A glutamate on an exposed strand was the most distinctive residue of the site on the type II secretion system pilot lipoprotein GspS-beta from Thaumasiovibrio. The starting binder, a 125-residue nanobody, engaged both its side chain and its backbone. All structures and outcomes described here were predicted by computation, and none was measured.

Target sequence: MMKKTLTAILGVALLAGCASTSESDANLLAADRAEQLSRLMPLDIDKYKFVRAQSRDAVVLIEVLYGGGSKLAPSQMLAQSVINFCKDPSLRDVMGKGVHYAVTIRDIRGRPIAEQLVNEQACQQVAL

Starting nanobody: QVQLQESGGGLVQAGGSLRLSCAASGRIFSYLAMGWFRKAPGKEREFVAAINRSGSIIYYADSVKGRFAFSRDNAKNTVYLQMNSLKPEDTAVYYCVASPVFTKDMDSEDYYPYWGQGTQVTVSS

Co-folded model of the target and the binder:
């Protein structure tokens, strides 16, 4: 319920004022989205701890720590996250405007164990 | 869109070395996993190597491990495959590939939506 309200307010304000999105606009959207996600962190989902969101250019960089113990392996968790990102209207909307999400799952020693880029192309590839 | 262009293929004597390059277009290169597959006449395409977005993790097929070295330069949007101690069985068309996914099972073609046109490597005996 709160997700719909926030999405509608933000989406209406941005779409009503713009004819098209430039690269610098995508960079600003990514920075704003990373800041919004950072305020929710640290966030535990199952055995996965989402610890940081930052932006670089038009990319939202999301860091996740995993120490094991989930029934969902890291690759399965990332595959489900792609579906969830693509179905969420607010997350999908900014991807249509050139924003990408780069997710890295690391073990407790900081080593990458799974990586996923989520963008409009990824959403098109999973639309069945 | 990501477009991939291989270069550096050619003819080399057995025991020799060759370096393949793959230049990528697009602004998301630094966030993609990269790889190499090869296709020899009369054989199915086979996995050669994969590298994660930072270059910190590299997987090799057993047939090339210790002889090939995979690396990437994200500032130049380029990956390199250094091939040493080449054998006639390394003769193939080599394809640069890219994936939005990196995981321990990178040897499946299904992970790679982006493919280059291929570059021929011929190792004479």
């Amino acid at each position: 319920m709160m997700k719909k309200t926030l999405t509608a307010i933000l989406g209406v304000a941005l779409l009503a004022g713009c004819a098209s999105t430039s690269e610098s606009d995508a960079n600003l959207l990514a920075a704003d989205r990373a800041e919004q996600l950072s305020r929710l962190m640290p966030l535990d989902i199952d055995k996965y701890k989402f610890v940081r969101a930052q932006s670089r250019d038009a990319v939202v960089l999301i860091e996740v720590l995993y120490g094991g113990g989930s029934k969902l392996a890291p690759s399965q968790m990332l595959a489900q996250s792609v579906i969830n990102f693509c179905k969420d209207p607010s997350l999908r909307d900014v991807m249509g405007k050139g924003v990408h999400y780069a997710v890295t799952i690391r073990d407790i020693r900081g080593r990458p164990i799974a990586e996923q880029l989520v963008n409009e192309q990824a959403c098109q590839q999973v639309a069945l | 869109q990501v477009q991939l262009q291989e270069s550096g293929g050619g003819l080399v004597q057995a025991g020799g070395s060759l370096r393949l390059s793959c230049a990528a277009s697009g602004r998301i290169f630094s966030y993609l996993a990269m790889g190499w597959f090869r296709k020899a006449p009369g054989k199915e395409r086979e996995f050669v190597a994969a590298i994660n977005r930072s270059g910190s993790i590299i997987y090799y097929a057993d047939s090339v491990k210790g002889r090939f070295a995979f690396s990437r330069d994200n500032a130049k949007n380029t990956v390199y495959l250094q091939m040493n101690s080449l054998k006639p069985e390394d003769t193939a068309v080599y394809y640069c590939v890219a994936s939005p996914v990196f995981t321990k099972d990178m040897d499946s073609e299904d992970y790679y939506p982006y493919w280059g046109q291929g570059t021929q490597v011929t190792v004479s005996s």

Residues were numbered sequentially along each chain, without an antibody numbering scheme. The glutamate, target Glu115, lay in the strand running from Ile113 to Leu117. Beside it, target Val59, Leu61, Ala102 and Leu117 formed a hydrophobic patch, while Gln121 and Gln125 projected from a nearby helix.

## Trial 1: Y31W and N52K

Binder Tyr31, in CDR1, rested on the hydrophobic patch, and Asn52, in CDR2, hydrogen-bonded to target Glu115. For this binder, Y31W with N52K was predicted to hinder binding severely. No reliable pose emerged. Either larger side chain may have crowded the interface, and the starting design was retained.

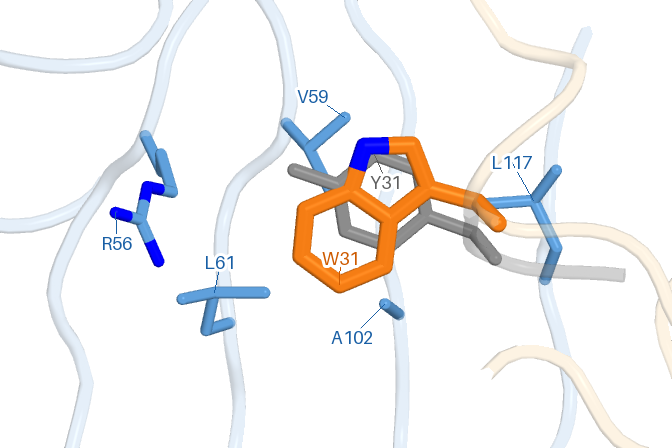
Y31W near target Val59, Leu61, Ala102 and Leu117, with the old side chain gray, the new one orange and target residues blue. The close-ups each come from a single predicted structure, whose polar contacts are dashed; the text follows the consensus of the predictions, so the two can differ.

## Trial 2: Y31F and P113Y

Y31F removed the hydroxyl from the ring lying on the patch, while P113Y replaced a CDR3 proline that touched target Gln125. On the model's reading, the pair made little difference to binding, and it was not kept. Phe31 retained target Val59, Leu61 and Leu117 but lost Ala102, and Tyr113 still met Gln125. The hydroxyl at position 31 appeared dispensable, unless the two effects had cancelled.

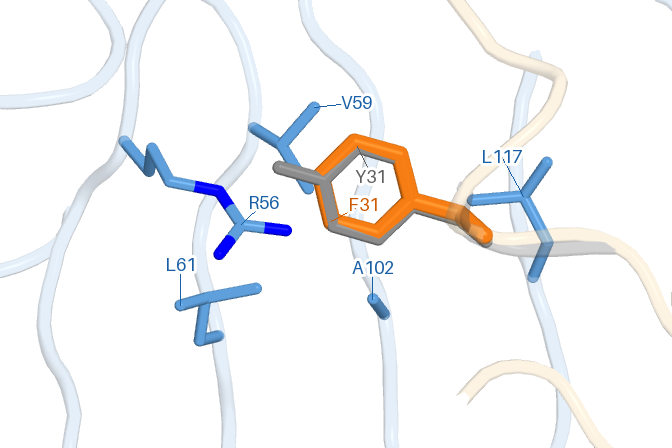
Y31F beside target Val59, Leu61, Ala102 and Leu117.

## Trial 3: R53W and P113N

Binder Arg53, in CDR2, formed a salt bridge with target Glu115 and hydrogen bonds to Thr104 and the backbones of Val103, Glu115 and Gln116. Binder Pro113 lay against target Gln125. Relative to the starting design, R53W with P113N was predicted to benefit binding, and both were carried forward.

Trp53 packed against target Ala102, Glu115 and Gln116 and kept the backbone hydrogen bond to Glu115. Asn113 hydrogen-bonded to Gln125, although binder Pro100 lost its packing on Leu117. Burial of the indole, the new amide bond or both may have outweighed the lost salt bridge.

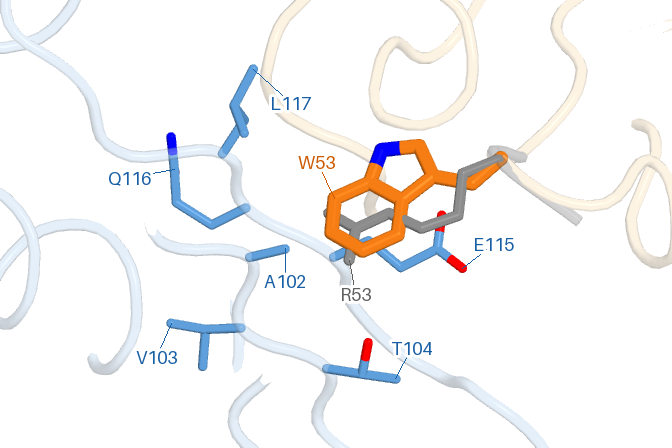
R53W among target Ala102, Thr104, Glu115 and Gln116.

## Trial 4: Y31N

In the best design so far, binder Tyr31 covered the patch and also hydrogen-bonded to target Arg56. Introducing Y31N brought a steep decline in predicted binding, and it was discarded. Asn31 scarcely reached the patch, probably because its amide was too short and polar to cover these nonpolar side chains.

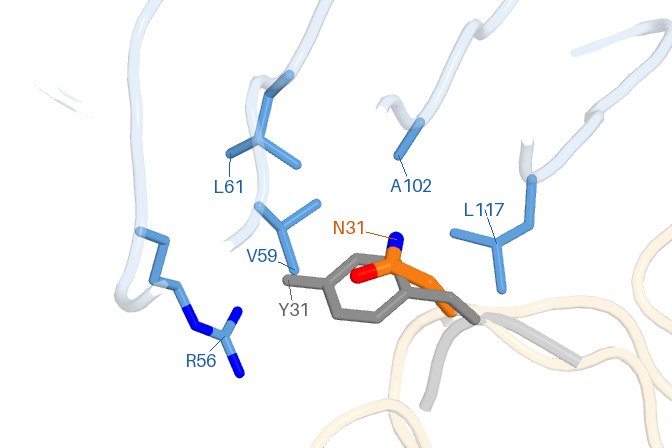
Y31N near target Arg56, Val59, Leu61, Ala102 and Leu117.

## Trial 5: W53G and F102Y

Binder Trp53 lay against target Ala102, Glu115 and Gln116, while Phe102, in CDR3, packed on Glu115 and paired with its backbone. Grafting W53G and F102Y onto the best design so far greatly loosened its modelled grip, so neither was kept. Gly53 preserved only the backbone hydrogen bond, whereas Tyr102 reproduced the phenylalanine's contacts. Loss of the indole was the likelier cause, though it was not tested alone.

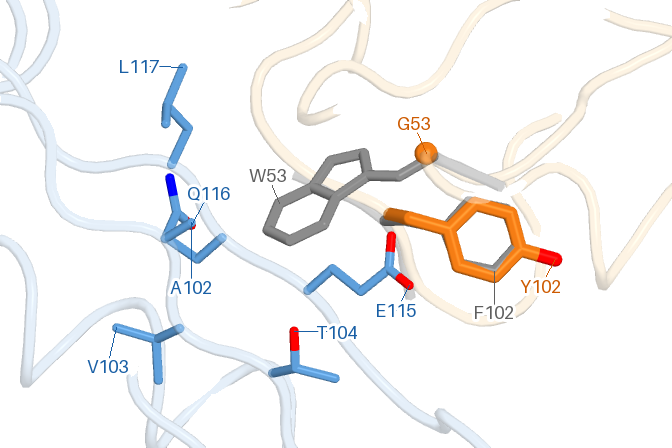
W53G and F102Y beside target Ala102, Glu115, Gln116 and Leu117.

## Trial 6: I28L and I57V

Binder Ile28, in CDR1, touched target His100 and Leu117, and Ile57, in CDR2, touched Pro112. For this binder, I28L with I57V was predicted to help binding, and both joined the best design so far. Leu28 kept only His100, and Val57 merely grazed Pro112. These reduced contacts did not explain the gain.

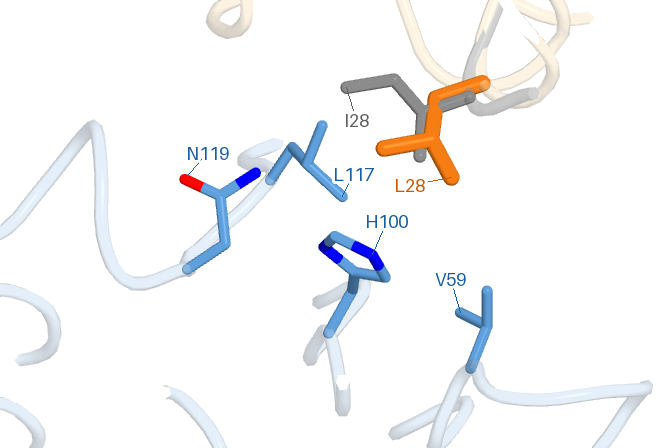
I28L near target Val59, His100 and Leu117.

## Trial 7: Y31D

Y31D put a carboxylate in place of the binder ring that spanned target Val59, Leu61, Ala102 and Leu117. By the model's account, this was a major loss for binding, and the tyrosine stayed. The complex could not be modelled with confidence. Aspartate probably shared asparagine's short reach and added the cost of desolvating a charge against a nonpolar surface.

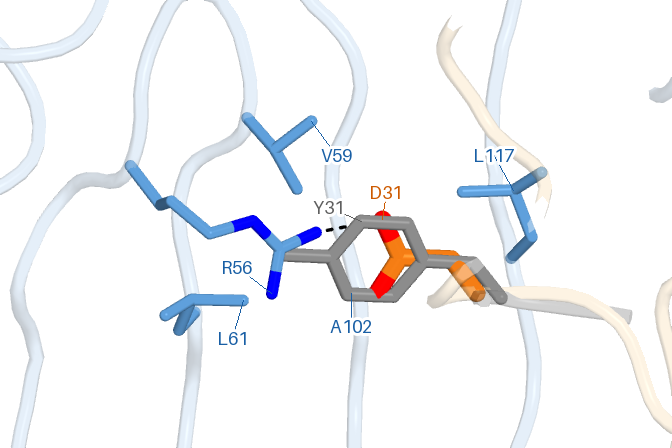
Y31D at target Arg56, Val59, Leu61, Ala102 and Leu117.

## Trial 8: Y31V and W53D

Binder Tyr31 covered the patch, and Trp53 now reached target Leu117 as well as Ala102, Glu115 and Gln116. Compared with the best design so far, Y31V with W53D was expected to be highly detrimental to binding, and it was rejected. No dependable pose was found. Valine may have been too short for the patch, and aspartate may have been repelled by target Glu115, but their effects could not be separated.

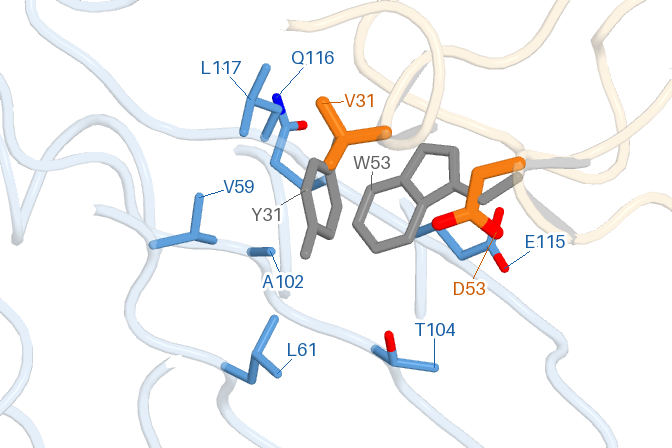
Y31V and W53D, laid onto the earlier design's pose, near target Val59, Leu61, Ala102, Glu115 and Leu117.

## Trial 9: Y31L and T103G

Y31L replaced the ring on the patch with an aliphatic group, and T103G removed a CDR3 side chain that touched target Ser75. Introducing both produced a sharp fall in predicted binding, and neither was adopted. Leu31 held target Val59, Ala102 and Leu117 but missed Leu61. Gly103 only brushed target Ile113, while binder Val57 gained contact with Pro112. Thinner coverage of the patch, the lost Ser75 contact or a more flexible loop could each have contributed.

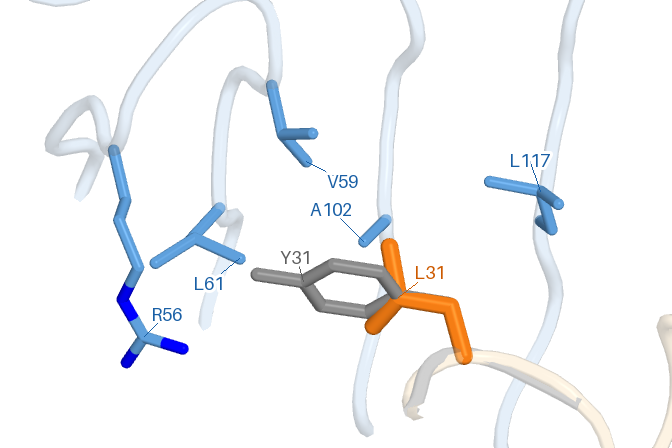
Y31L against target Val59, Leu61, Ala102 and Leu117.

## Trial 10: V101T

Binder Val101, in CDR3, packed against target Gln116. Grafting V101T onto the best design so far strengthened its predicted hold on the target, and the substitution was carried forward. Thr101 kept the packing and added a hydrogen bond to Gln116. Threonine closely resembles valine in shape, so its hydroxyl probably satisfied a polar neighbor without disturbing the fit.

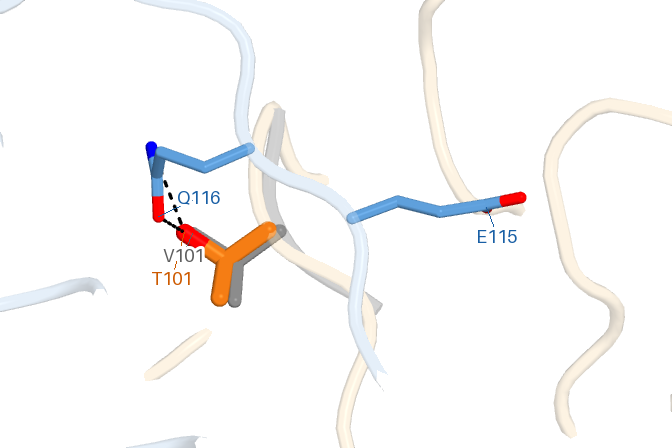
V101T beside target Glu115 and Gln116.

## Trial 11: Y31R and T101V

Binder Tyr31 lay across the patch, and Thr101 both packed on and hydrogen-bonded to target Gln116. For this binder, Y31R with T101V was predicted to hinder binding greatly, and the pair was set aside. Arg31 touched only target Leu117, Val101 lost the hydrogen bond, and binder Trp53 lost contact with Leu117. Reversing the preceding gain presumably explained part of the decline, and placing a charge on the patch probably deepened it.

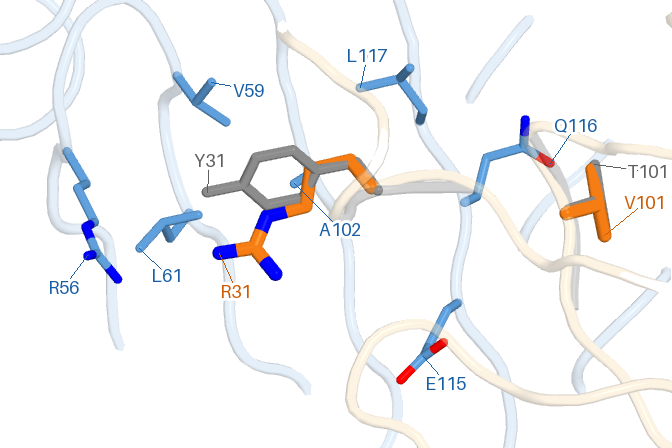
Y31R and T101V near target Val59, Leu61, Ala102, Gln116 and Leu117.

## Trial 12: T103W and Y114S

In CDR3, binder Thr103 touched target Ser75, and Tyr114 hydrogen-bonded to Gln121. In the model, T103W with Y114S amounted to a loss for binding, and it was not kept. Trp103 packed on target Ser75 and Ala114, but Ser114 made no persistent contact. The serine was probably too short to reach Gln121, although the tryptophan may also have carried a cost.

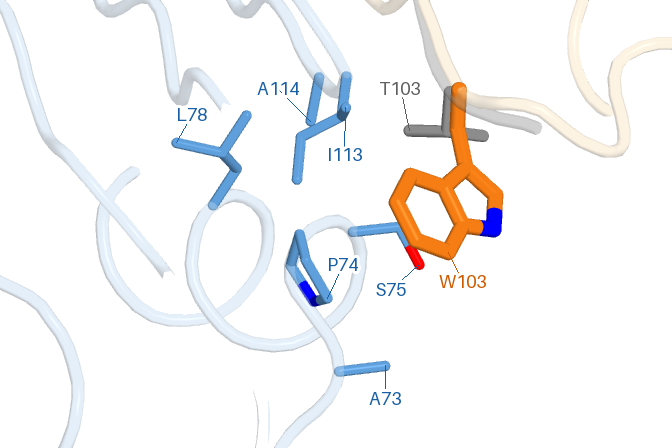
T103W near target Ser75, Leu78, Ile113 and Ala114.

## Trial 13: N52F

Binder Asn52 packed against target Glu115 and hydrogen-bonded to it. Relative to the best design so far, N52F was predicted to be strongly detrimental to binding, so the asparagine remained. The model gave no trustworthy pose. Phenylalanine could not supply the hydrogen bond and may have been too bulky. Together with the earlier lysine variant, this suggested a preference for a compact polar residue.

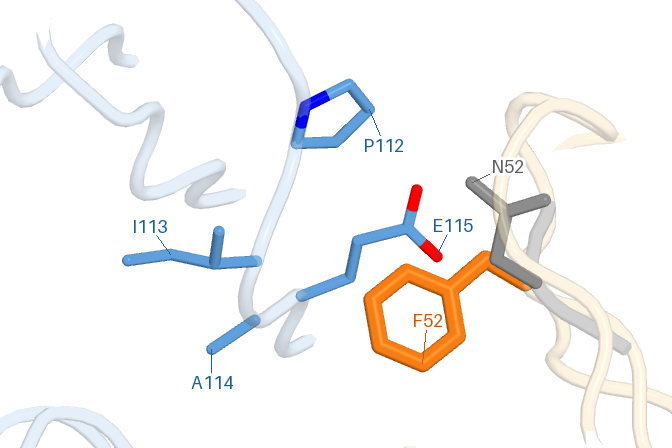
N52F beside target Pro112, Ile113, Ala114 and Glu115.

## Trial 14: Y31L and P100F

Binder Tyr31 covered the patch, while Pro100, in CDR3, paired with the backbone of target Leu117. Introducing Y31L with P100F brought no appreciable shift in predicted binding, and neither was adopted. Leu31 again missed target Leu61. Phe100 kept the backbone pairing, added a backbone hydrogen bond to Gln116, and packed on Leu117, Gln121, Ala122 and Gln125. Those contacts may have offset a weaker leucine, or leucine may have been tolerable and T103G chiefly responsible for the loss in trial 9.

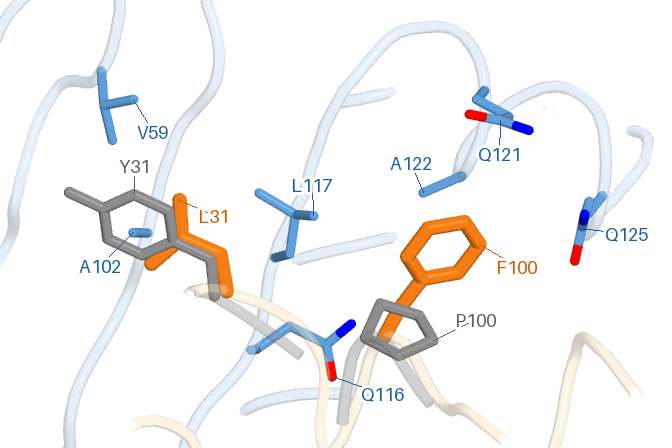
P100F and Y31L near target Val59, Leu117, Gln121, Ala122 and Gln125.

## Trial 15: T101S and D105S

Binder Thr101 packed on and hydrogen-bonded to target Gln116, whereas Asp105, also in CDR3, had no lasting target contact. Grafting T101S and D105S onto the best design so far loosened its modelled grip, and both were discarded. Ser101 kept the hydrogen bond but lost the packing, and Ser105 remained out of contact. The missing methyl group was a plausible cause, though an indirect effect of D105S could not be excluded.

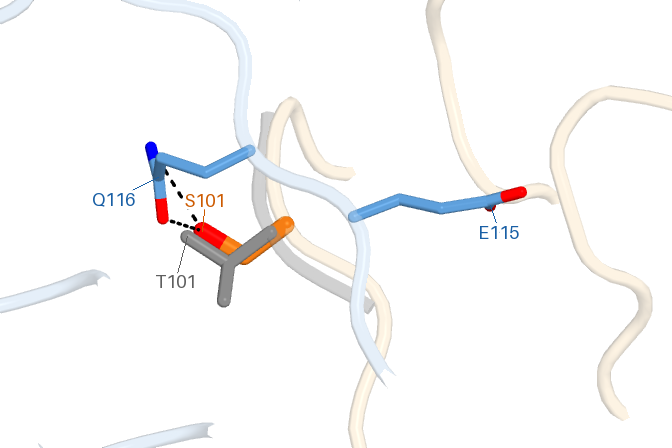
T101S beside target Glu115 and Gln116.

## What the predictions favored

The best design overall came from trial 10 and carried I28L, R53W, I57V, V101T and P113N. Its interface was modelled with confidence, and its predicted binding was far better than that of the starting nanobody.

Final nanobody: QVQLQESGGGLVQAGGSLRLSCAASGRLFSYLAMGWFRKAPGKEREFVAAINWSGSVIYYADSVKGRFAFSRDNAKNTVYLQMNSLKPEDTAVYYCVASPTFTKDMDSEDYYNYWGQGTQVTVSS

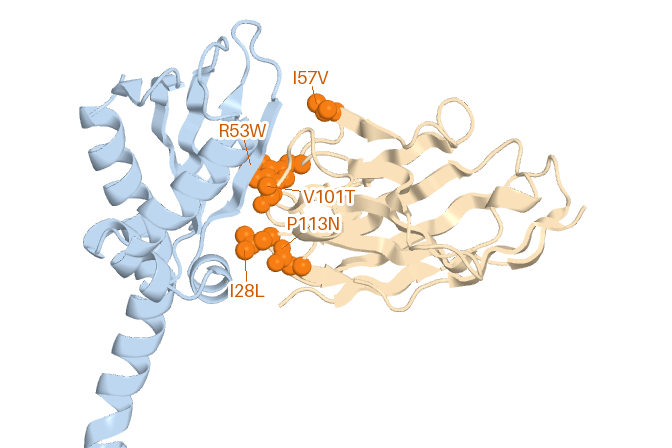
The final complex, with the target pale blue, the binder pale orange and side chains differing from the start as orange spheres.

The predictions favored a large hydrophobic residue at binder position 31, with tyrosine covering target Val59, Leu61, Ala102 and Leu117. Phenylalanine and leucine held level only alongside another substitution. Along the target strand, they favored a compact hydrogen-bonding Asn52 at Glu115, a broad Trp53 reaching from Ala102 to Leu117, and Thr101, which offered Gln116 both a hydroxyl and packing. The backbones of binder Pro100 and Phe102 anchored CDR3 to target Leu117 and Glu115.

At the margins, with less direct evidence, the favored arrangement placed binder Leu28 on target His100 and Thr103 on Ser75, with Asn113 and Tyr114 hydrogen-bonding to Gln125 and Gln121. The models argued most clearly against short polar or charged residues at binder position 31 and bulk at 52. From paired substitutions, they also cautioned against glycine or aspartate at 53, glycine at 103 and shortened side chains at 101 and 114.